User: The target is the bacterial transposase InsK, or possibly one domain of it: MGRKPRTRLKRTPIEGGKRERRKTEIVQELMTEFSLDLLLKAIKLARWTYYYHLKQLDKTDKDQELKAEIQSIFIEHKGNYGYRRIYLELRNRGYLVNHKRVQGLMKVLNLQAKMRQKRK

The starting binder is a nanobody, numbered sequentially along its chain: EVQLVESGGGLVQPGGSLRLSCAASGRDFSIRPMGWYRQAPGKGRELVAGIYGSGRPIGYADSVKGRFTISRDNAKNTLYLQMNSLRPEDTAVYYCAFLRYAGYDDDYYEPAYWGQGTLVTVSS

This is the structural model for those sequences.
Amino acid sequence: MGRKPRTRLKRTPIEGGKRERRKTEIVQELMTEFSLDLLLKAIKLARWTYYYHLKQLDKTDKDQELKAEIQSIFIEHKGNYGYRRIYLELRNRGYLVNHKRVQGLMKVLNLQAKMRQKRK
Amino acid sequence: EVQLVESGGGLVQPGGSLRLSCAASGRDFSIRPMGWYRQAPGKGRELVAGIYGSGRPIGYADSVKGRFTISRDNAKNTLYLQMNSLRPEDTAVYYCAFLRYAGYDDDYYEPAYWGQGTLVTVSS
Repeated sequence: MGRKPRTRLKRTPIEGGKRERRKTEIVQELMTEFSLDLLLKAIKLARWTYYYHLKQLDKTDKDQELKAEIQSIFIEHKGNYGYRRIYLELRNRGYLVNHKRVQGLMKVLNLQAKMRQKRK
Repeated sequence: EVQLVESGGGLVQPGGSLRLSCAASGRDFSIRPMGWYRQAPGKGRELVAGIYGSGRPIGYADSVKGRFTISRDNAKNTLYLQMNSLRPEDTAVYYCAFLRYAGYDDDYYEPAYWGQGTLVTVSS
């Protein structure tokens, strides 16, 4: 019995999204030299698709900064801080973010405050 | 400690170009957003351009769009500002800064650390 034939390709729905995201990055880089309308036509990218991916790229970049600061605080306190203490420390450092966003980012980073473990 | 050292300022004629550099140390440069600010005589500091840690621009002041380009080289921990088609009103001390997110629900960045500044004079 040979390999099963590929009857259904499960490509990520993002494959087109990855291409459109790359197109968005290229357009943004070249806007220093060319108009947006010209670039969108040349690269065959719809205007609303451009703004959608630009917003997603901005969110990713913003999250990267906050993730780095959260990780720094977590390491400095040897993993003893949960999201509420990290939220307070972020506020002390001048970051104005809500605690739900901090909690969500800690979940993404797989950061969990140390818990007392029972001995066997 | 954080250190930011600007260079590349000078005297240039209108229409000319300069490239400013900012050497950074003391923080993880590659993940931190950065910006260029300027302060003209008798005025407050104003944002000129911002850039994410990824190298994507955050934005530019309207007065410099199309003339100035912000960039970074994360391997060299260096921030750049290419200034073209310079005008007398671009005369200022230019500062690089590390930024921090300060928008509770808004897209807002504030300077967290400053360099010493580099003077740009645009005059005939």

Where does it sit?

Advisor: It is modelled on a largely helical surface that includes the target's Gln28 and the charged stretch from Asp58 to Glu69, beside a target loop running from Gly94 to Val97. All structures and changes in binding described here are predictions, not measurements.

User: What does proline 33 to serine do in CDR1?

Advisor: It is predicted to be highly advantageous, and becomes the baseline. Proline only rests against the target's Glu65, whereas serine hydrogen-bonds to it. A small donor probably suits that carboxylate better, though contacts also shift in the other two loops.

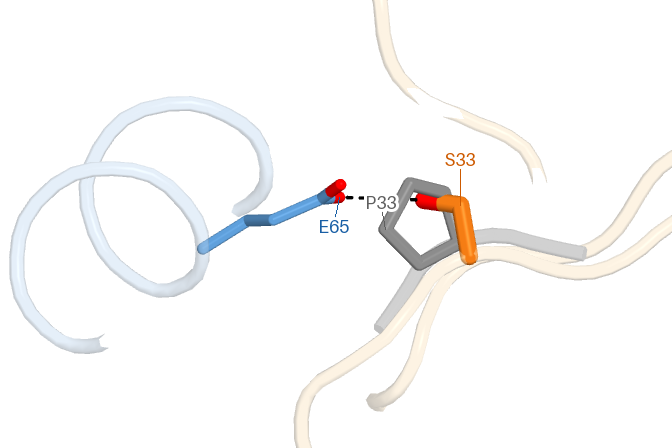
Proline 33 to serine beside the target's Glu65, with the old side chain gray, the new one orange and target residues blue. Only one of the repeated predictions is pictured each time, with dashes for its possible hydrogen bonds; a bond that most other predictions lack is treated as absent in the text.

User: And arginine 56 to lysine, in CDR2?

Advisor: The prediction is that this is severely damaging. Arginine forms salt bridges with the target's Asp58 and Asp61, and hydrogen-bonds to its Gln28 and Leu57 backbone. With lysine, no reliable binding pose emerges. Charge alone seems insufficient: arginine's broad guanidinium group can serve several partners at once.

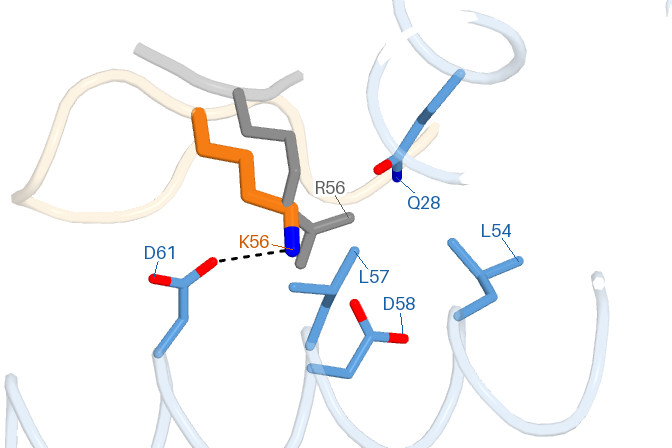
Arginine 56 to lysine, with the target's Gln28, Leu57, Asp58 and Asp61.

User: What about tyrosine 104 to isoleucine, in CDR3?

Advisor: That substitution is predicted to be damaging. Tyrosine lies against the target's Lys62, Asp63, Val97 and Arg101, hydrogen-bonding to Asp63 and Arg101. Isoleucine merely grazes the target's Leu96, presumably lacking the reach and polar tip to span this patch.

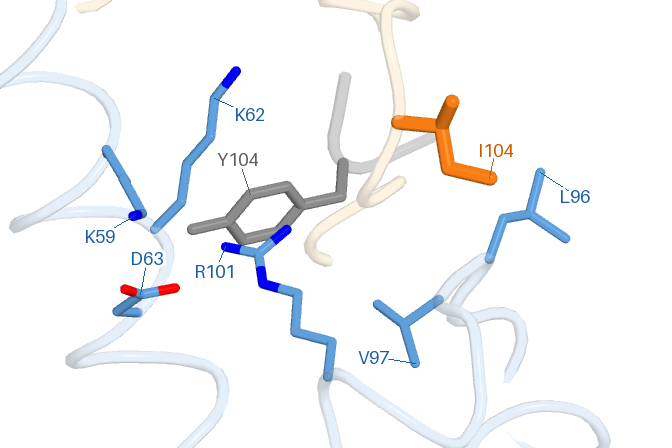
Tyrosine 104 to isoleucine, with the target's Lys62, Asp63, Leu96, Val97 and Arg101.

User: How does tyrosine 101 to phenylalanine fare, in the same loop?

Advisor: It is predicted to be advantageous, and joins Ser33 in the baseline. Losing the hydroxyl costs a hydrogen bond to the backbone of the target's Lys62, but the ring still touches Lys62, Glu65 and Tyr95 and now reaches Leu66. This spot appears to prefer a nonpolar side chain.

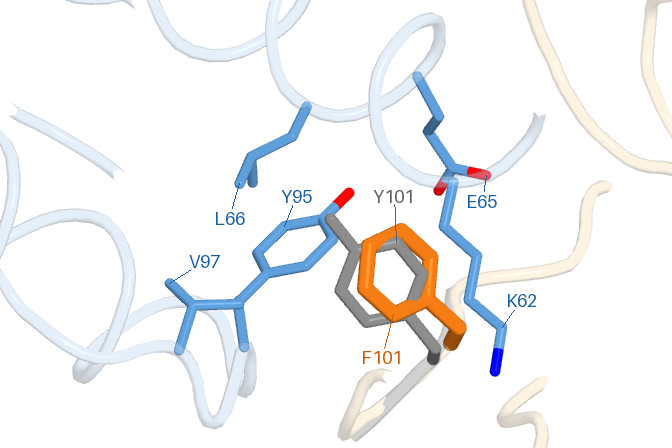
Tyrosine 101 to phenylalanine, with the target's Lys62, Glu65, Leu66 and Tyr95.

User: What happens with aspartate 105 to phenylalanine?

Advisor: A damaging effect is predicted. This CDR3 aspartate only brushes the target's Lys55, Lys59 and Lys62. The variant gains a backbone hydrogen bond to Lys62, but the binder's Ala102 loses one to the target's Leu96. The bulky ring may unsettle the loop while adding no packing itself.

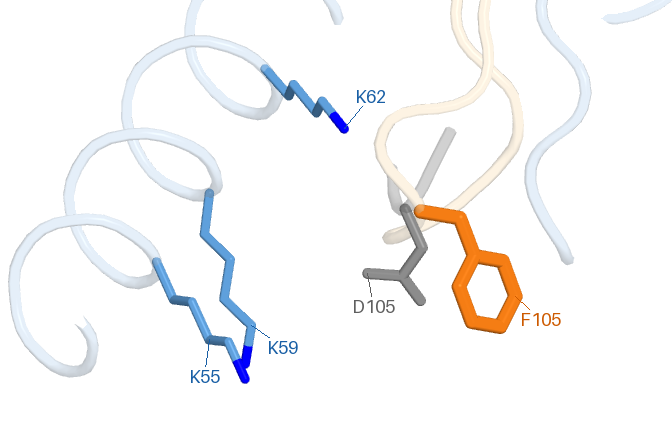
Aspartate 105 to phenylalanine, near the target's Lys55, Lys59 and Lys62.

User: Suppose proline 57 to threonine, in CDR2, comes with phenylalanine 101 to tyrosine?

Advisor: Together they are predicted to be severely damaging. Threonine keeps proline's backbone hydrogen bond to the target's Gln28. Tyrosine regains its bond to the target's Lys62 but loses contact with Glu65. Restoring the hydroxyl probably contributes, but the contacts do not explain so large a drop.

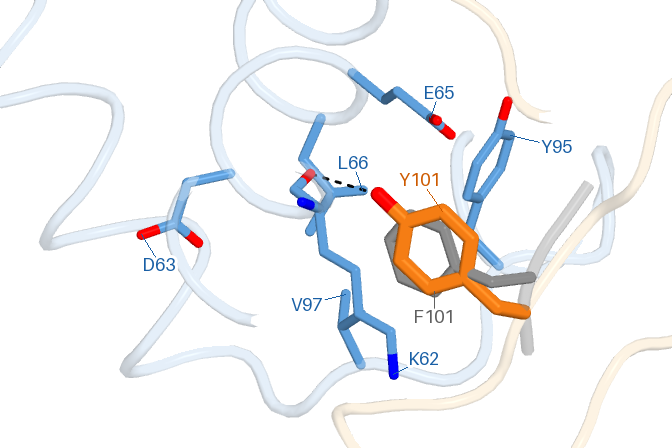
Phenylalanine 101 to tyrosine, with the target's Lys62, Glu65, Leu66 and Tyr95.

User: And leucine 99 to isoleucine with phenylalanine 101 to tyrosine?

Advisor: This CDR3 pair is predicted to be damaging. Either residue at 99 scarcely reaches the target's Glu65, while tyrosine gives up packing against the target's Leu66 and Tyr95. That fits a nonpolar preference at 101, although the trial cannot separate the substitutions.

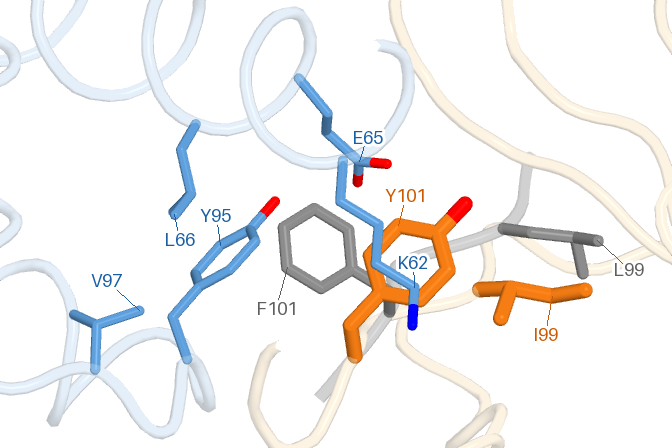
Phenylalanine 101 to tyrosine and leucine 99 to isoleucine, with the target's Lys62, Glu65, Leu66 and Tyr95.

User: What of tyrosine 52 to phenylalanine, in CDR2, with phenylalanine 101 to leucine?

Advisor: The combination is predicted to be tolerated, without displacing the baseline. The ring at 52 loses its hydrogen bond to the target's Asp58 but still lies against Asp58 and Asp61. Leucine touches only the target's Lys62. New hydrogen bonds from the binder's Tyr104 to the target's Leu96 and Arg101 may compensate.

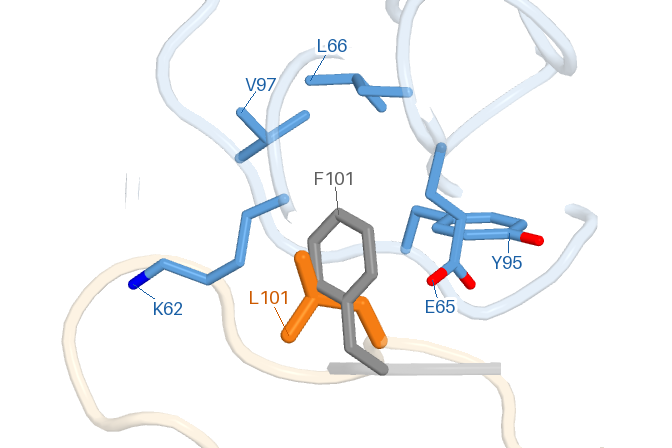
Phenylalanine 101 to leucine, with the target's Lys62, Glu65, Leu66 and Tyr95.

User: How about phenylalanine 101 to tyrosine with alanine 102 to proline?

Advisor: The predictions class the pair as damaging. Tyrosine retains only the contact with the target's Lys62. Alanine's backbone hydrogen bond to the target's Leu96 disappears, plausibly because proline has no amide hydrogen and restricts the loop. Either substitution could be responsible.

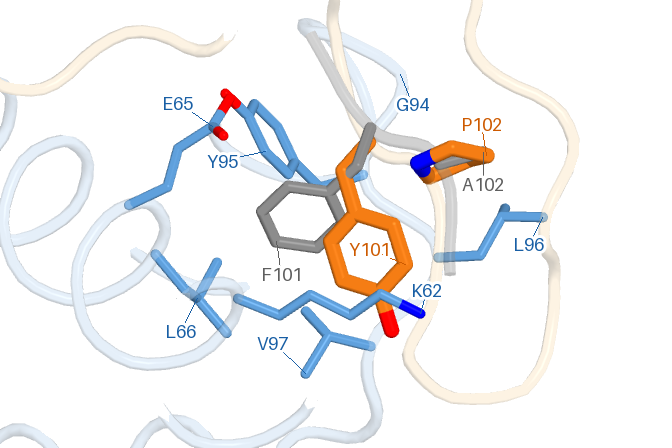
Phenylalanine 101 to tyrosine and alanine 102 to proline, with the target's Lys62, Tyr95 and Leu96.

User: What does tyrosine 104 to tryptophan do?

Advisor: It is predicted to be damaging. Tryptophan keeps most of the packing, but loses the hydrogen bond to the target's Asp63 and the contact with Lys59. Since isoleucine also falls short, this position seems to need tyrosine's shape and hydroxyl, beyond simple hydrophobic bulk.

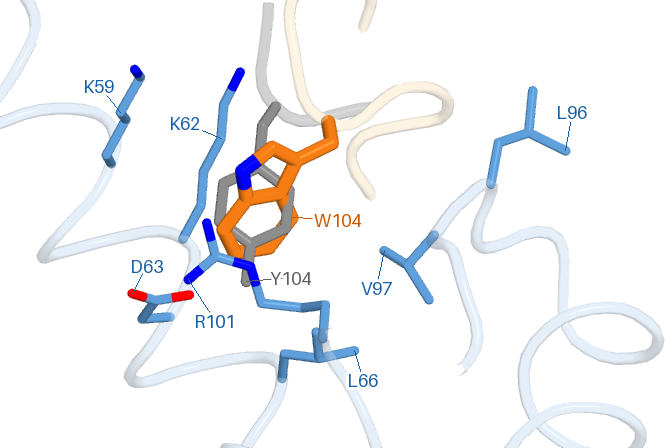
Tyrosine 104 to tryptophan, with the target's Lys59, Lys62, Asp63 and Arg101.

User: And aspartate 105 to alanine?

Advisor: Alanine is predicted to be tolerated, so the baseline stands. Aspartate's faint contacts with the target's lysines give way to no lasting contact. The charge therefore looks dispensable, suggesting that phenylalanine's problem here is bulk.

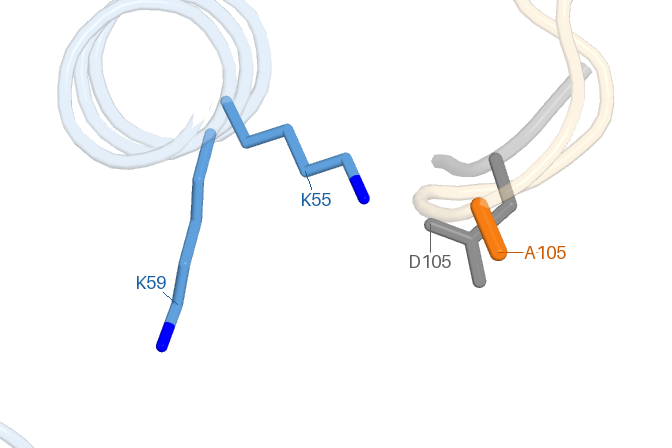
Aspartate 105 to alanine, near the target's Lys55 and Lys59.

User: What about phenylalanine 101 to methionine?

Advisor: This is predicted to be tolerated, with no real gain, and phenylalanine stays. Methionine holds on to the target's Lys62 and Leu66 but not Glu65 or Tyr95, while the binder's Tyr104 gains hydrogen bonds. Nonpolar character apparently matters more here than an aromatic ring.

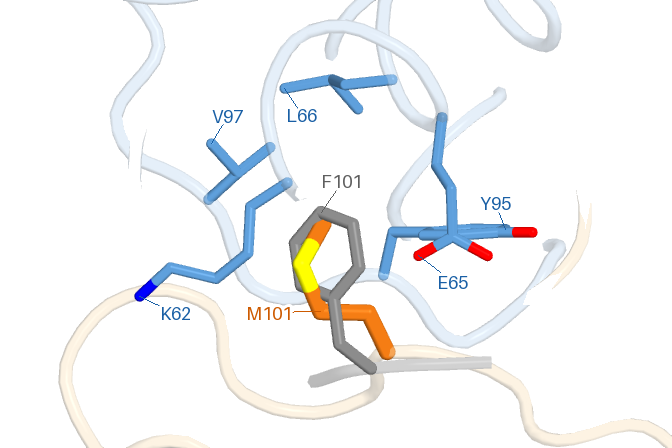
Phenylalanine 101 to methionine, with the target's Lys62, Glu65, Leu66 and Tyr95.

User: What follows from arginine 56 to tyrosine with arginine 100 to isoleucine, in CDR3?

Advisor: The pair is predicted to be severely damaging, leaving no credible pose. In the baseline, Arg100 touches the target's Arg93 and Tyr95 and hydrogen-bonds to the Arg93 backbone. Losing Arg56's salt bridges could be explanation enough, so this says little about isoleucine.

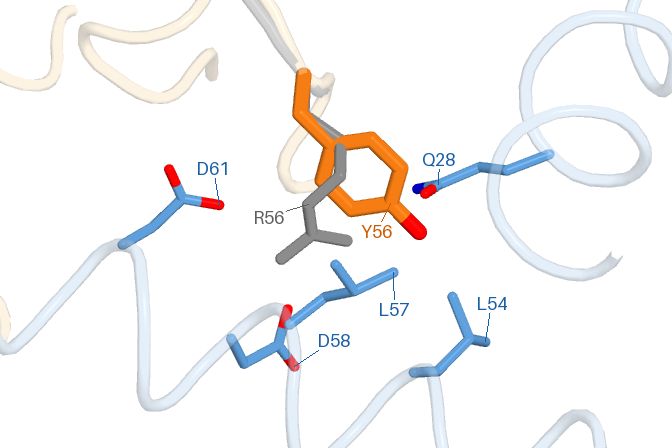
Arginine 56 to tyrosine, laid onto the earlier design's pose, with the target's Gln28, Asp58 and Asp61.

User: And arginine 56 to asparagine?

Advisor: Here too the substitution is predicted to be severely damaging, and the nanobody finds no dependable placement. Asparagine can hydrogen-bond, but is short and neutral, so it probably cannot link the target's Gln28, Asp58 and Asp61 as arginine does.

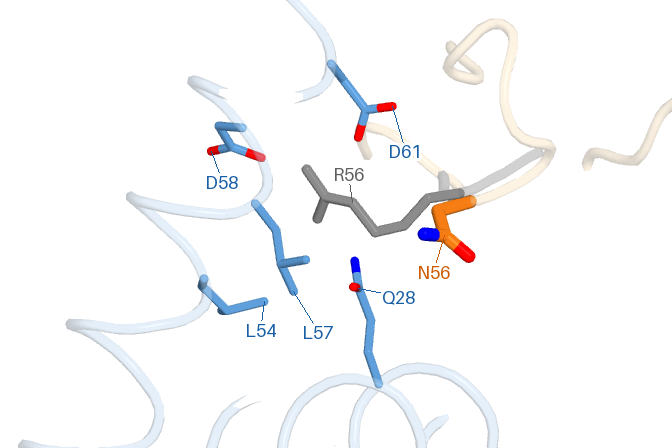
Asparagine in place of arginine 56, laid onto the earlier design's pose, with the target's Gln28, Asp58 and Asp61.

User: How do arginine 100 to serine and aspartate 106 to lysine fare together in CDR3?

Advisor: They are predicted to be advantageous, and both enter the baseline. Serine keeps the hydrogen bond to the backbone of the target's Arg93 and fits against Gly94 and Tyr95. Lysine preserves aspartate's backbone bond to the target's Lys62. The binder's Phe101 gains a backbone bond to the target's Leu96 and contact with Val97. A smaller, neutral residue beside Arg93 may let the loop settle, but neither substitution can be credited alone.

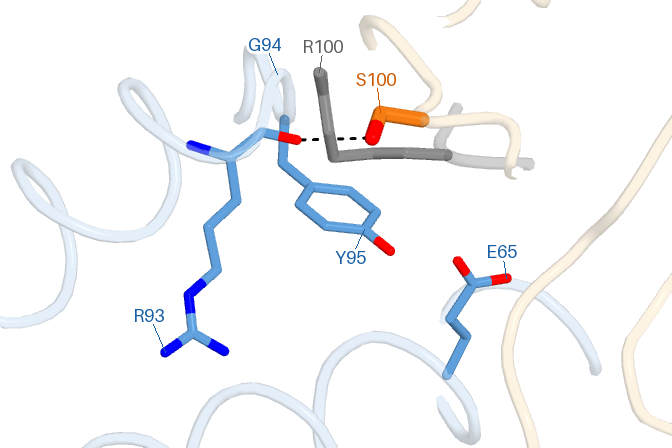
Arginine 100 to serine, with the target's Arg93, Gly94 and Tyr95.

User: Which design is best overall?

Advisor: The one carrying Ser33, Ser100, Phe101 and Lys106: EVQLVESGGGLVQPGGSLRLSCAASGRDFSIRSMGWYRQAPGKGRELVAGIYGSGRPIGYADSVKGRFTISRDNAKNTLYLQMNSLRPEDTAVYYCAFLSFAGYDKDYYEPAYWGQGTLVTVSS

Its predicted binding is far better than the starting design's, with moderate confidence in the modelled interface.

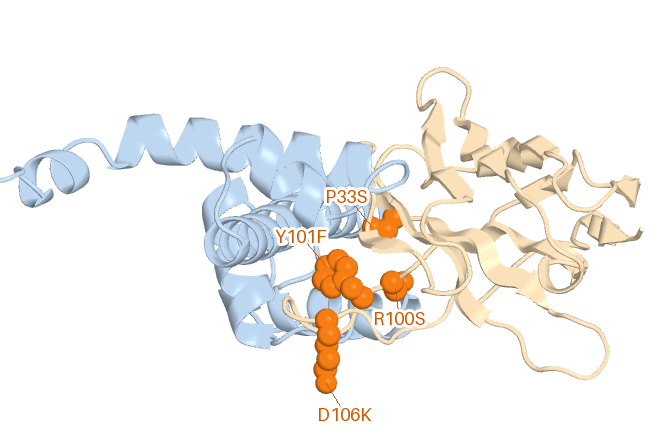
The final complex, with the target pale blue, the binder pale orange and side chains that differ from the start as orange spheres.

User: So what does this target want from a binder?

Advisor: The predictions favor arginine at binder position 56, gripping the target's Gln28, Asp58 and Asp61, and a small hydrogen-bond donor at 33 facing its Glu65. In CDR3 they favor a nonpolar residue at 101, such as phenylalanine or methionine, against the target's Lys62 and Leu66, and tyrosine at 104 reaching its Asp63, with the loop's backbone bonding to Lys62 and Leu96. Ser100 and Lys106 are favored as a pair. They argue against replacing Arg56, even with lysine, and against tyrosine at 101, isoleucine or tryptophan at 104, and a bulky ring at 105.